# Side-chain substitutions in a minibinder against a bacterial Tram-like protein

The site on this bacterial Tram-like protein posed a mixed chemical problem: along a helix and neighbouring loops, hydrophobic side chains lay among charged residues and exposed backbone. A binder had to cover the nonpolar surface without leaving polar groups buried and unpaired.

Target sequence: MNQELSDILIKHGLVLKNTKFLDIHAFSKKKKLICIYGENTNKQCCLILFSFTKSKILLKESLDFEDIFQNISQTLDLNFQNYFIFHQALICSKAKEYLATKGIKNHAFM

Starting minibinder, 92 residues: MTEEDLIGIAKYLQKNVYLASEEEKERFKRKMRKKMKKKGADVSLKEVEDLIDIYLDLFHEAFENGDYEKLRRDVEGNGPLKALAEVIKPEQ

The predicted pose of the binder on its target:
């Protein structure tokens, strides 16, 4: 698992330092999510979700991801400068556009 | 060293240092120091940690600029960094 996460991050040029794994079950009933946070090479705090769901990501899923990020930020009382979603599934254009309007970056992985 | 080797080293270092627990990270650093010493590089644990940080910073620059040849030259031109890379990606 950690090798797969490292492969995904490095493939997209994201080097994280001082990372912590979050228990995503405290914030969501969704399955197949892994959540970490850490600092990038510019010392900016990054909050990252990995979604291993195979079903296409629709607008509702994007709204759910935003809610998860907001709840994590509030619960931890941390300000994140970057939000990322790495996802195995395809993402519809409305969902992708919504994430972009919220400053959430998305990347498909295979 | 190929571009694929340089990327693979970055993946290996991130997994074992930044995606690992503090205990796993400390164990990894001691392992790297021991391997580097066998190859003639006498480094402290602090120096191992610094070299890992330097490698990953250079990797990030190479990714941003699309210039992995510069990464290769920087690593091969720095004895301790070269030693670190070699103990991770020994000649097949």
């Amino acid at each position: 698992m950690n090798q797969e996460l490292s492969d995904i991050l490095i493939k997209h040029g994201l080097v994280l330092k001082n990372t912590k794994f979050l228990d995503i079950h405290a914030f969501s009933k969704k399955k197949k999510l892994i959540c970490i946070y850490g600092e990038n090479t510019n010392k900016q705090c990054c909050l990252i979700l990995f979604s291993f769901t195979k079903s296409k990501i629709l607008l509702k899923e994007s709204l759910d991801f935003e809610d998860i990020f907001q709840n994590i930020s509030q619960t931890l009382d941390l300000n994140f400068q970057n939000y990322f979603i790495f996802h195995q599934a395809l993402i519809c254009s409305k969902a992708k556009e919504y994430l972009a309007t919220k400053g959430i970056k998305n990347h498909a992985f295979m | 060293m190929t571009e694929e080797d340089l990327i693979g080293i970055a993946k290996y270092l991130q997994k074992n240092v930044y995606l690992a627990s503090e205990e796993e990270k400390e164990r990894f650093k001691r392992k790297m120091r021991k391997k580097m010493k066998k190859k003639g590089a006498d480094v402290s644990l602090k120096e191992v940690e610094d070299l890992i940080d330097i490698y990953l910073d250079l990797f990030h620059e190479a990714f941003e600029n699309g210039d992995y040849e510069k990464l290769r030259r920087d690593v091969e031109g720095n004895g301790p960094l070269k030693a670190l890379a070699e103990v991770i990606k020994p000649e097949q």

All structures and binding outcomes here were predicted by a model, not measured. Each mutant was made from, and compared with, the incumbent, meaning the best design up to that point. Every substitution was in the binder.

## Tyrosine in place of Asp53

Asp53, in the binder's third helix, only grazed target Lys17. The mutant ranked far lower than the starting design and could not be placed reliably on the target. Lost charge attraction or added bulk may have mattered, but so marginal a contact explained little.

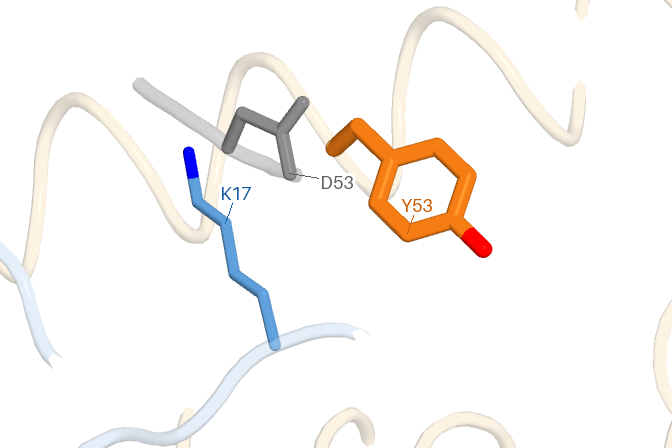
Tyrosine (orange, new) in place of Asp53 (gray, old), with target Lys17 (blue). These views use one predicted model apiece and draw its polar contacts as dashes; the text follows the consensus of the predictions, so the two can differ.

## Glutamate in place of Tyr18 and isoleucine in place of Leu19

In the first helix, Tyr18 lay against target Leu16 and Lys17, and Leu19 against target Leu5, Ser6, Leu9 and Thr19. They made backbone hydrogen bonds with target Thr19 and Asn2, respectively. Predicted affinity was far lower, and no dependable binding mode emerged. Either substitution could have disrupted this largely hydrophobic packing.

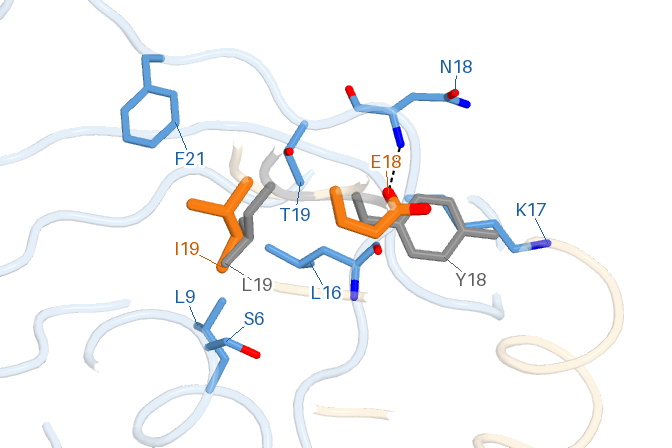
Glutamate in place of Tyr18 and isoleucine in place of Leu19, near target Leu9, Leu16, Lys17 and Thr19.

## Isoleucine in place of Phe63

Phe63, in the third helix, rested on target His12 and Gly13. This mutant was predicted to bind far worse, with its placement uncertain. A branched side chain probably could not cover the backbone around glycine as a flat ring did.

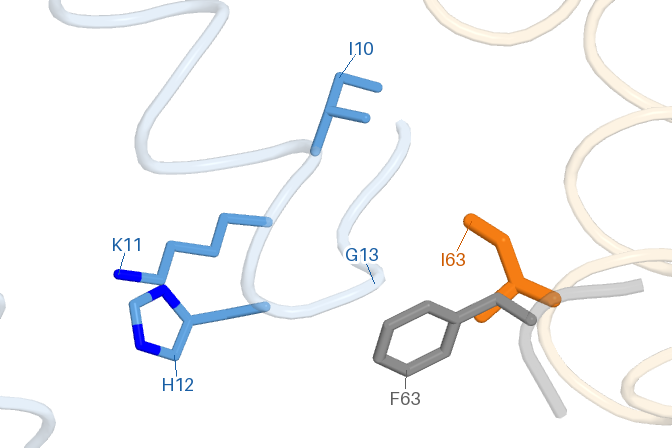
Isoleucine in place of Phe63, with target Ile10 through Gly13.

## Alanine in place of Lys15

Lys15, in the first helix, touched target Asn2 and Gln3. The mutant ranked far higher and became the incumbent. Alanine kept both contacts and added a backbone hydrogen bond with target Ser6. Binder Lys11 gained one with target Gln3, while binder Tyr18 and Phe59 reached target Val15. Removing the long side chain apparently let the binder settle closer.

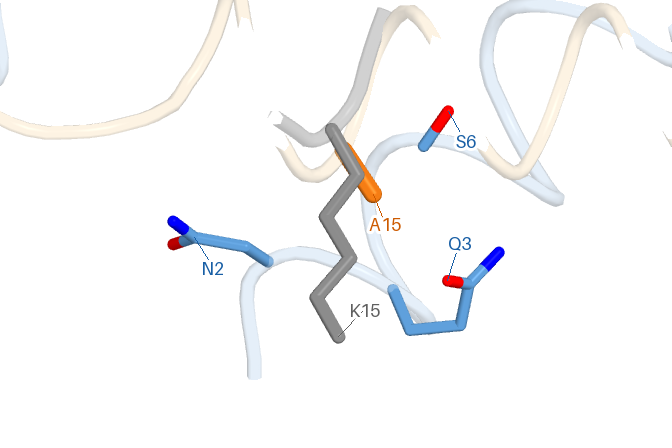
Alanine in place of Lys15, with target Asn2, Gln3 and Ser6.

## Histidine in place of Phe63

In the incumbent, Phe63 covered target Lys11, His12 and Gly13. Predicted affinity was lower with histidine, which retained only Gly13. The smaller, more polar ring seemed an incomplete substitute for phenylalanine.

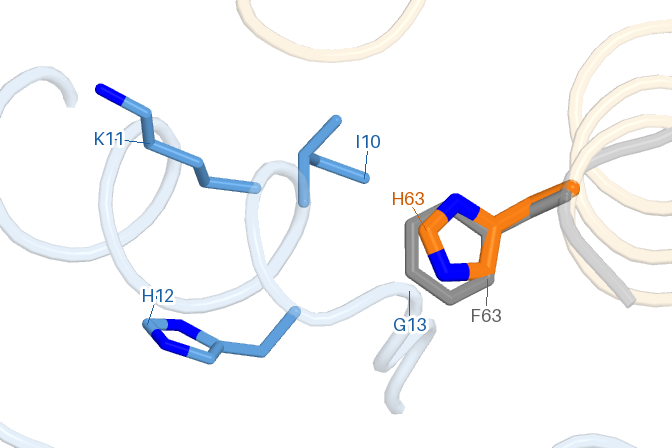
Histidine in place of Phe63, beside target Ile10 through Gly13.

## Methionine in place of Ala15 and isoleucine in place of Ala20

Ala15 contacted target Asn2, Gln3 and Ser6, while Ala20, in a loop, brushed Asn2. The double mutant ranked far lower and yielded no reliable complex. Renewed crowding at position 15 was plausible, though it could not be separated from the effect of isoleucine.

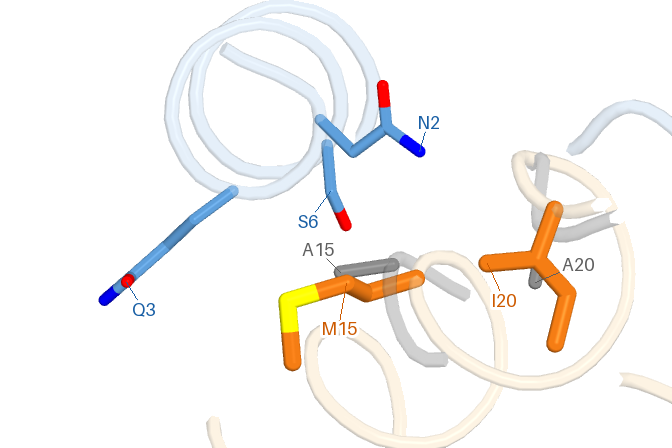
Methionine in place of Ala15 and isoleucine in place of Ala20, with target Asn2, Gln3 and Ser6.

## Methionine in place of Ile7 and leucine in place of Lys11

In the first helix, Ile7 scarcely reached target Ile10. Binder Lys11 lay against target Asp7 and Ile10, with backbone hydrogen bonds to Gln3 and Ser6. The mutant was predicted to bind worse. Methionine reached target Lys11, but leucine lacked the Gln3 bond, and binder Tyr18 and Phe59 lost target Val15. The pair may have shifted the binder or sacrificed an attraction to Asp7.

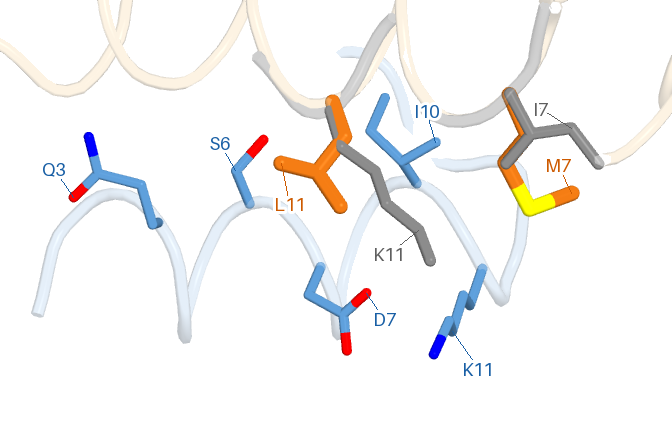
Methionine in place of Ile7 and leucine in place of Lys11, near target Gln3, Asp7, Ile10 and Lys11.

## Isoleucine in place of Tyr18 and threonine in place of Glu24

Tyr18 spanned target Val15, Leu16 and Lys17, whereas Glu24, in the second helix, skimmed target Asn2. Predicted affinity was far lower. Isoleucine kept only Leu16, although it added a backbone hydrogen bond with target Thr19. Threonine made no persistent contact, and binder Ala15 lost target Asn2. Losing the broad ring was the likelier cause, but was not tested alone.

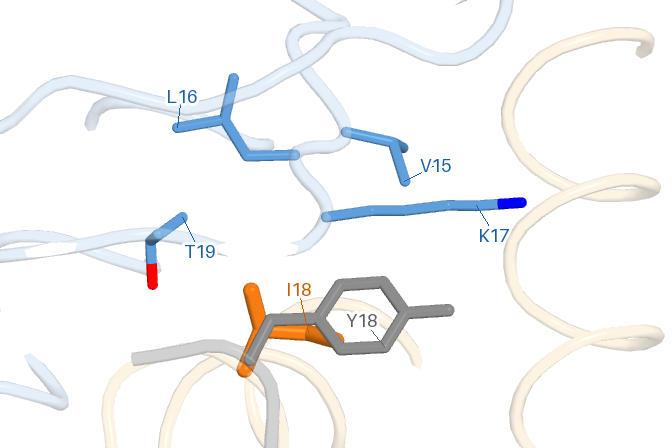
Isoleucine in place of Tyr18, with target Val15, Leu16, Lys17 and Thr19.

## Threonine in place of Asp57

Asp57, in the third helix, formed a salt bridge with target Lys17. The mutant ranked about level and was not retained. Threonine had no stable partner, but binder Asp53 took over the bridge, which probably compensated.

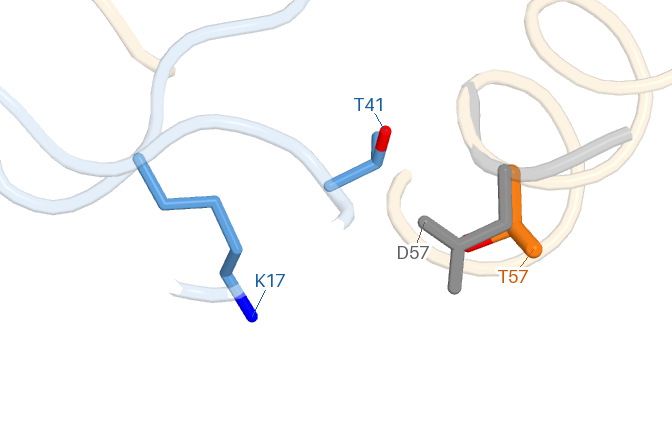
Threonine in place of Asp57, with target Lys17 and Thr41.

## Valine in place of His60 and alanine in place of Ile88

His60, in the third helix, touched and hydrogen-bonded to target Thr41; Ile88, in a loop, had no lasting target contact. Predicted affinity was higher, and both substitutions entered the incumbent. Valine gave up the hydrogen bond but met target Val15 as well as Thr41, while binder Phe59 lost Val15. Ala88 stayed out of the interface. Nonpolar packing by valine was a reasonable explanation, although neither substitution was isolated.

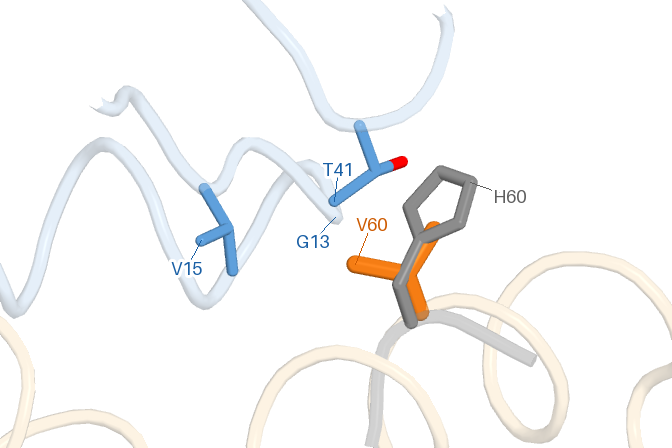
Valine in place of His60, with target Gly13, Val15 and Thr41.

## Alanine in place of Gly77

Gly77, in the fourth helix, did not engage the target. The ranking was essentially unchanged, and glycine stayed. Alanine also lacked contacts, and any helix stabilization brought no evident benefit.

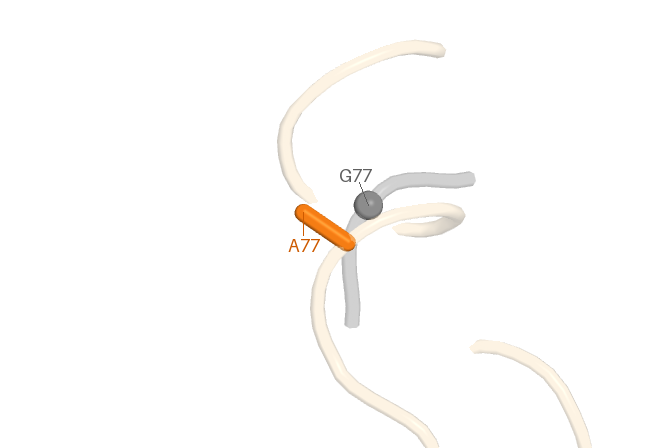
Alanine in place of Gly77, with no target residue close enough to draw.

## Lysine in place of Arg27

Arg27, in the second helix, had no regular partner on the target. Predicted affinity remained similar, and the incumbent stood. Lysine found no partner either, consistent with a conservative exchange outside the interface.

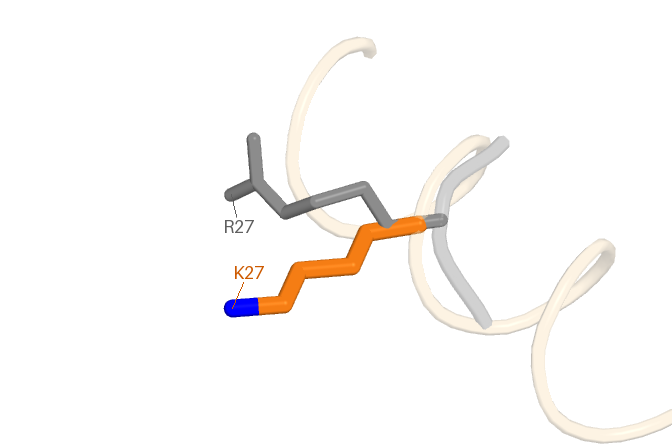
Lysine in place of Arg27, with no target residue in range.

## Tyrosine in place of Lys11 and valine in place of Phe63

Binder Lys11 engaged target Gln3, Ser6, Asp7 and Ile10, and Phe63 covered target His12 and Gly13. The mutant was predicted to bind far worse, with no well-defined orientation. The earlier isoleucine result made the lost Phe63 ring a suspect, leaving tyrosine's contribution unknown.

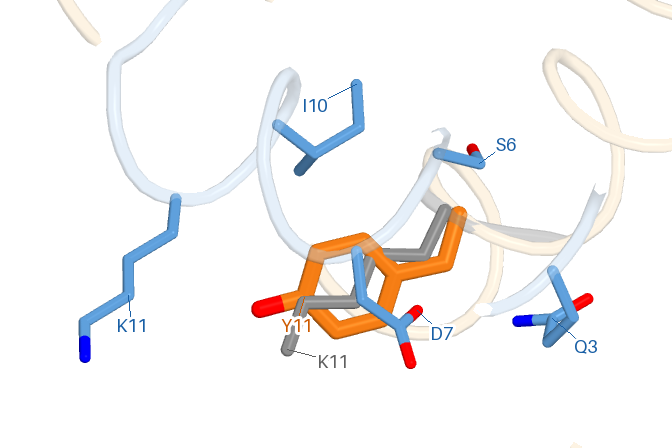
Tyrosine in place of Lys11, near target Gln3, Ser6, Asp7 and Ile10.

## Isoleucine in place of Gln14

Gln14, in the first helix, touched target Ser6 and hydrogen-bonded to the backbone of target Leu14 and Leu16. The mutant ranked far lower and could not be positioned with confidence. Isoleucine's side chain could form neither bond, suggesting that the amide had anchored the binder to this loop.

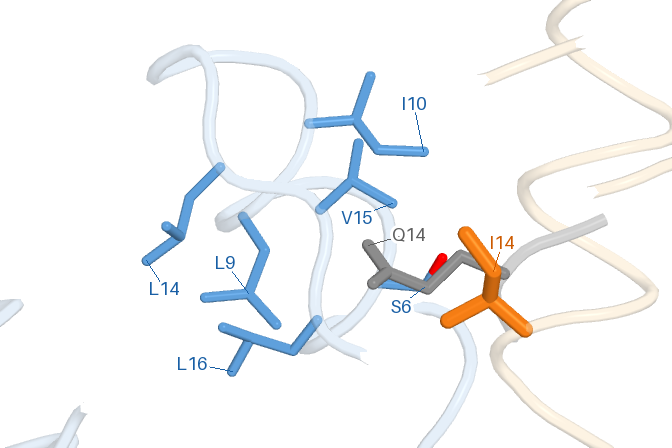
Isoleucine in place of Gln14, near target Ser6, Leu14 and Leu16.

## Alanine in place of Leu56

Leu56, in the third helix, leaned on target Val15. Predicted affinity was about the same, and leucine was kept. Alanine still reached Val15, so the longer side chain appeared dispensable.

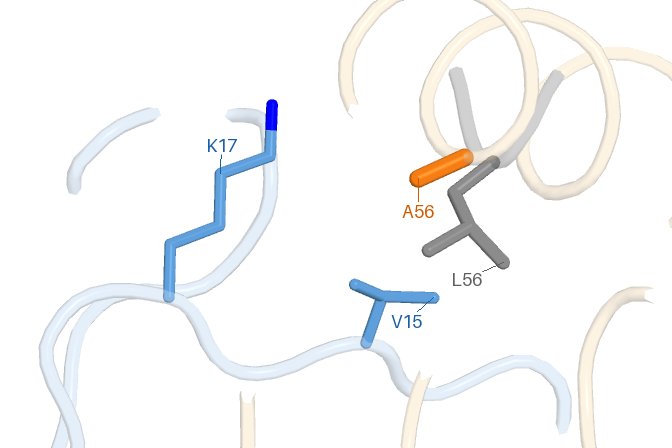
Alanine in place of Leu56, with target Val15 and Lys17.

## Phenylalanine in place of Leu19 and lysine in place of Leu56

Leu19 nestled among target Asn2, Leu5, Ser6, Leu9 and Thr19, while Leu56 met target Val15. The pair gave far lower predicted affinity and no trustworthy arrangement. Phenylalanine may have overfilled its niche, or lysine's charge may have been poorly tolerated beside valine.

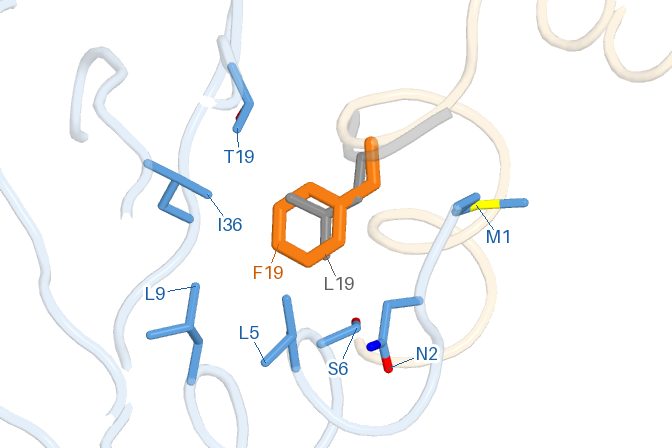
Phenylalanine in place of Leu19, near target Leu5, Ser6, Leu9 and Thr19.

## Tyrosine in place of Ala15 and glutamine in place of Phe63

Ala15 touched target Gln3 and made a backbone hydrogen bond with Ser6; Phe63 lay over target His12 and Gly13. This mutant ranked far lower, and its binding geometry was unresolved. Bulk at position 15 and ring loss at position 63 could each have contributed.

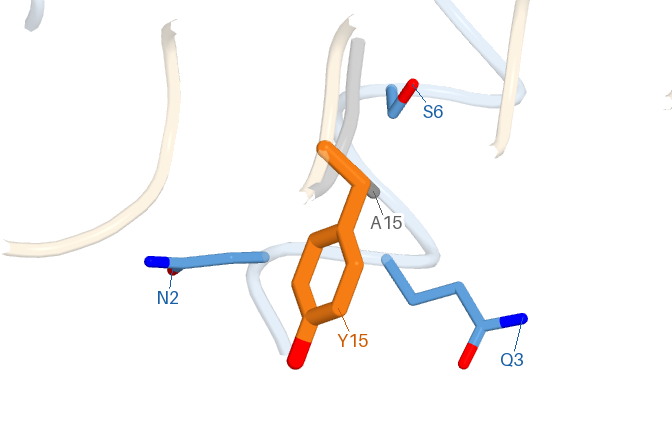
Tyrosine in place of Ala15, with target Asn2, Gln3 and Ser6.

## Tyrosine in place of Leu56

Leu56 had target Val15 as its sole partner. With tyrosine, the design was predicted to bind far worse. The Val15 contact survived, but binder Gln14 lost its hydrogen bond to the backbone of target Leu14. Since alanine had been tolerated, the large ring probably disturbed the fit along this loop.

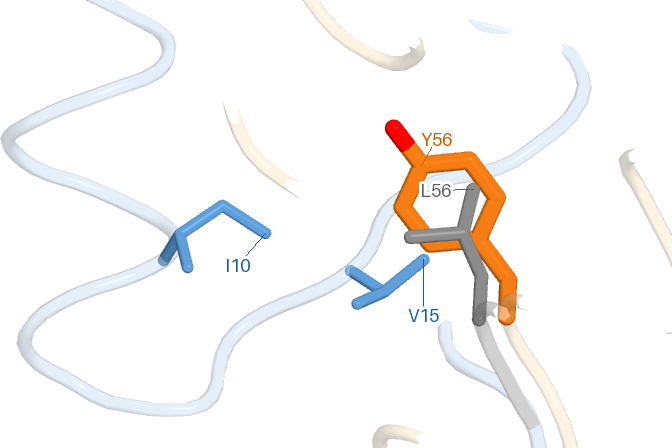
Tyrosine in place of Leu56, with target Ile10 and Val15.

## The final incumbent and what the predictions favored

The best design carried alanine in place of Lys15, valine in place of His60 and alanine in place of Ile88. It ranked far higher than the start, with a confidently predicted interface.

Final sequence: MTEEDLIGIAKYLQANVYLASEEEKERFKRKMRKKMKKKGADVSLKEVEDLIDIYLDLFVEAFENGDYEKLRRDVEGNGPLKALAEVAKPEQ

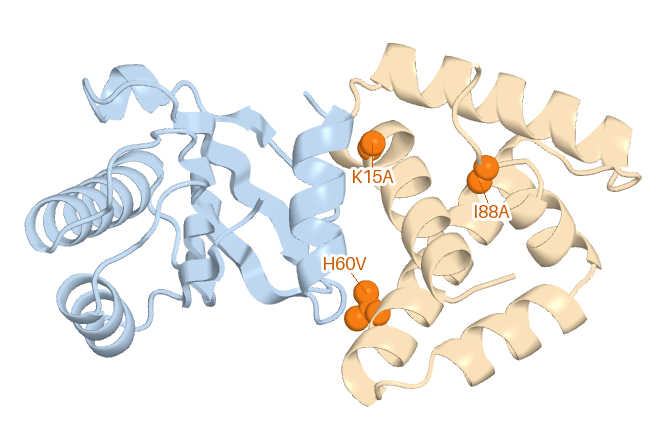
The final complex, with the target pale blue, the binder pale orange and side chains differing from the start as orange spheres.

The predictions favored an interface carried by two binder helices. On the first, they favored glutamine at 14 to bond with the target's loop backbone, and a small residue at 15. Double mutants also supported, less directly, keeping Lys11, the Tyr18 ring and Leu19. On the third helix, they favored phenylalanine at 63, a modest aliphatic residue at 56 and probably valine at 60. Binder Ala10 and Phe59 covered target Ile10 but were never varied, and an aspartate at either 53 or 57 could pair with target Lys17.

The changes to avoid, by these predictions, were long side chains at 15, tyrosine at 53 or 56, a nonpolar replacement for Gln14, and branched or polar replacements for Phe63.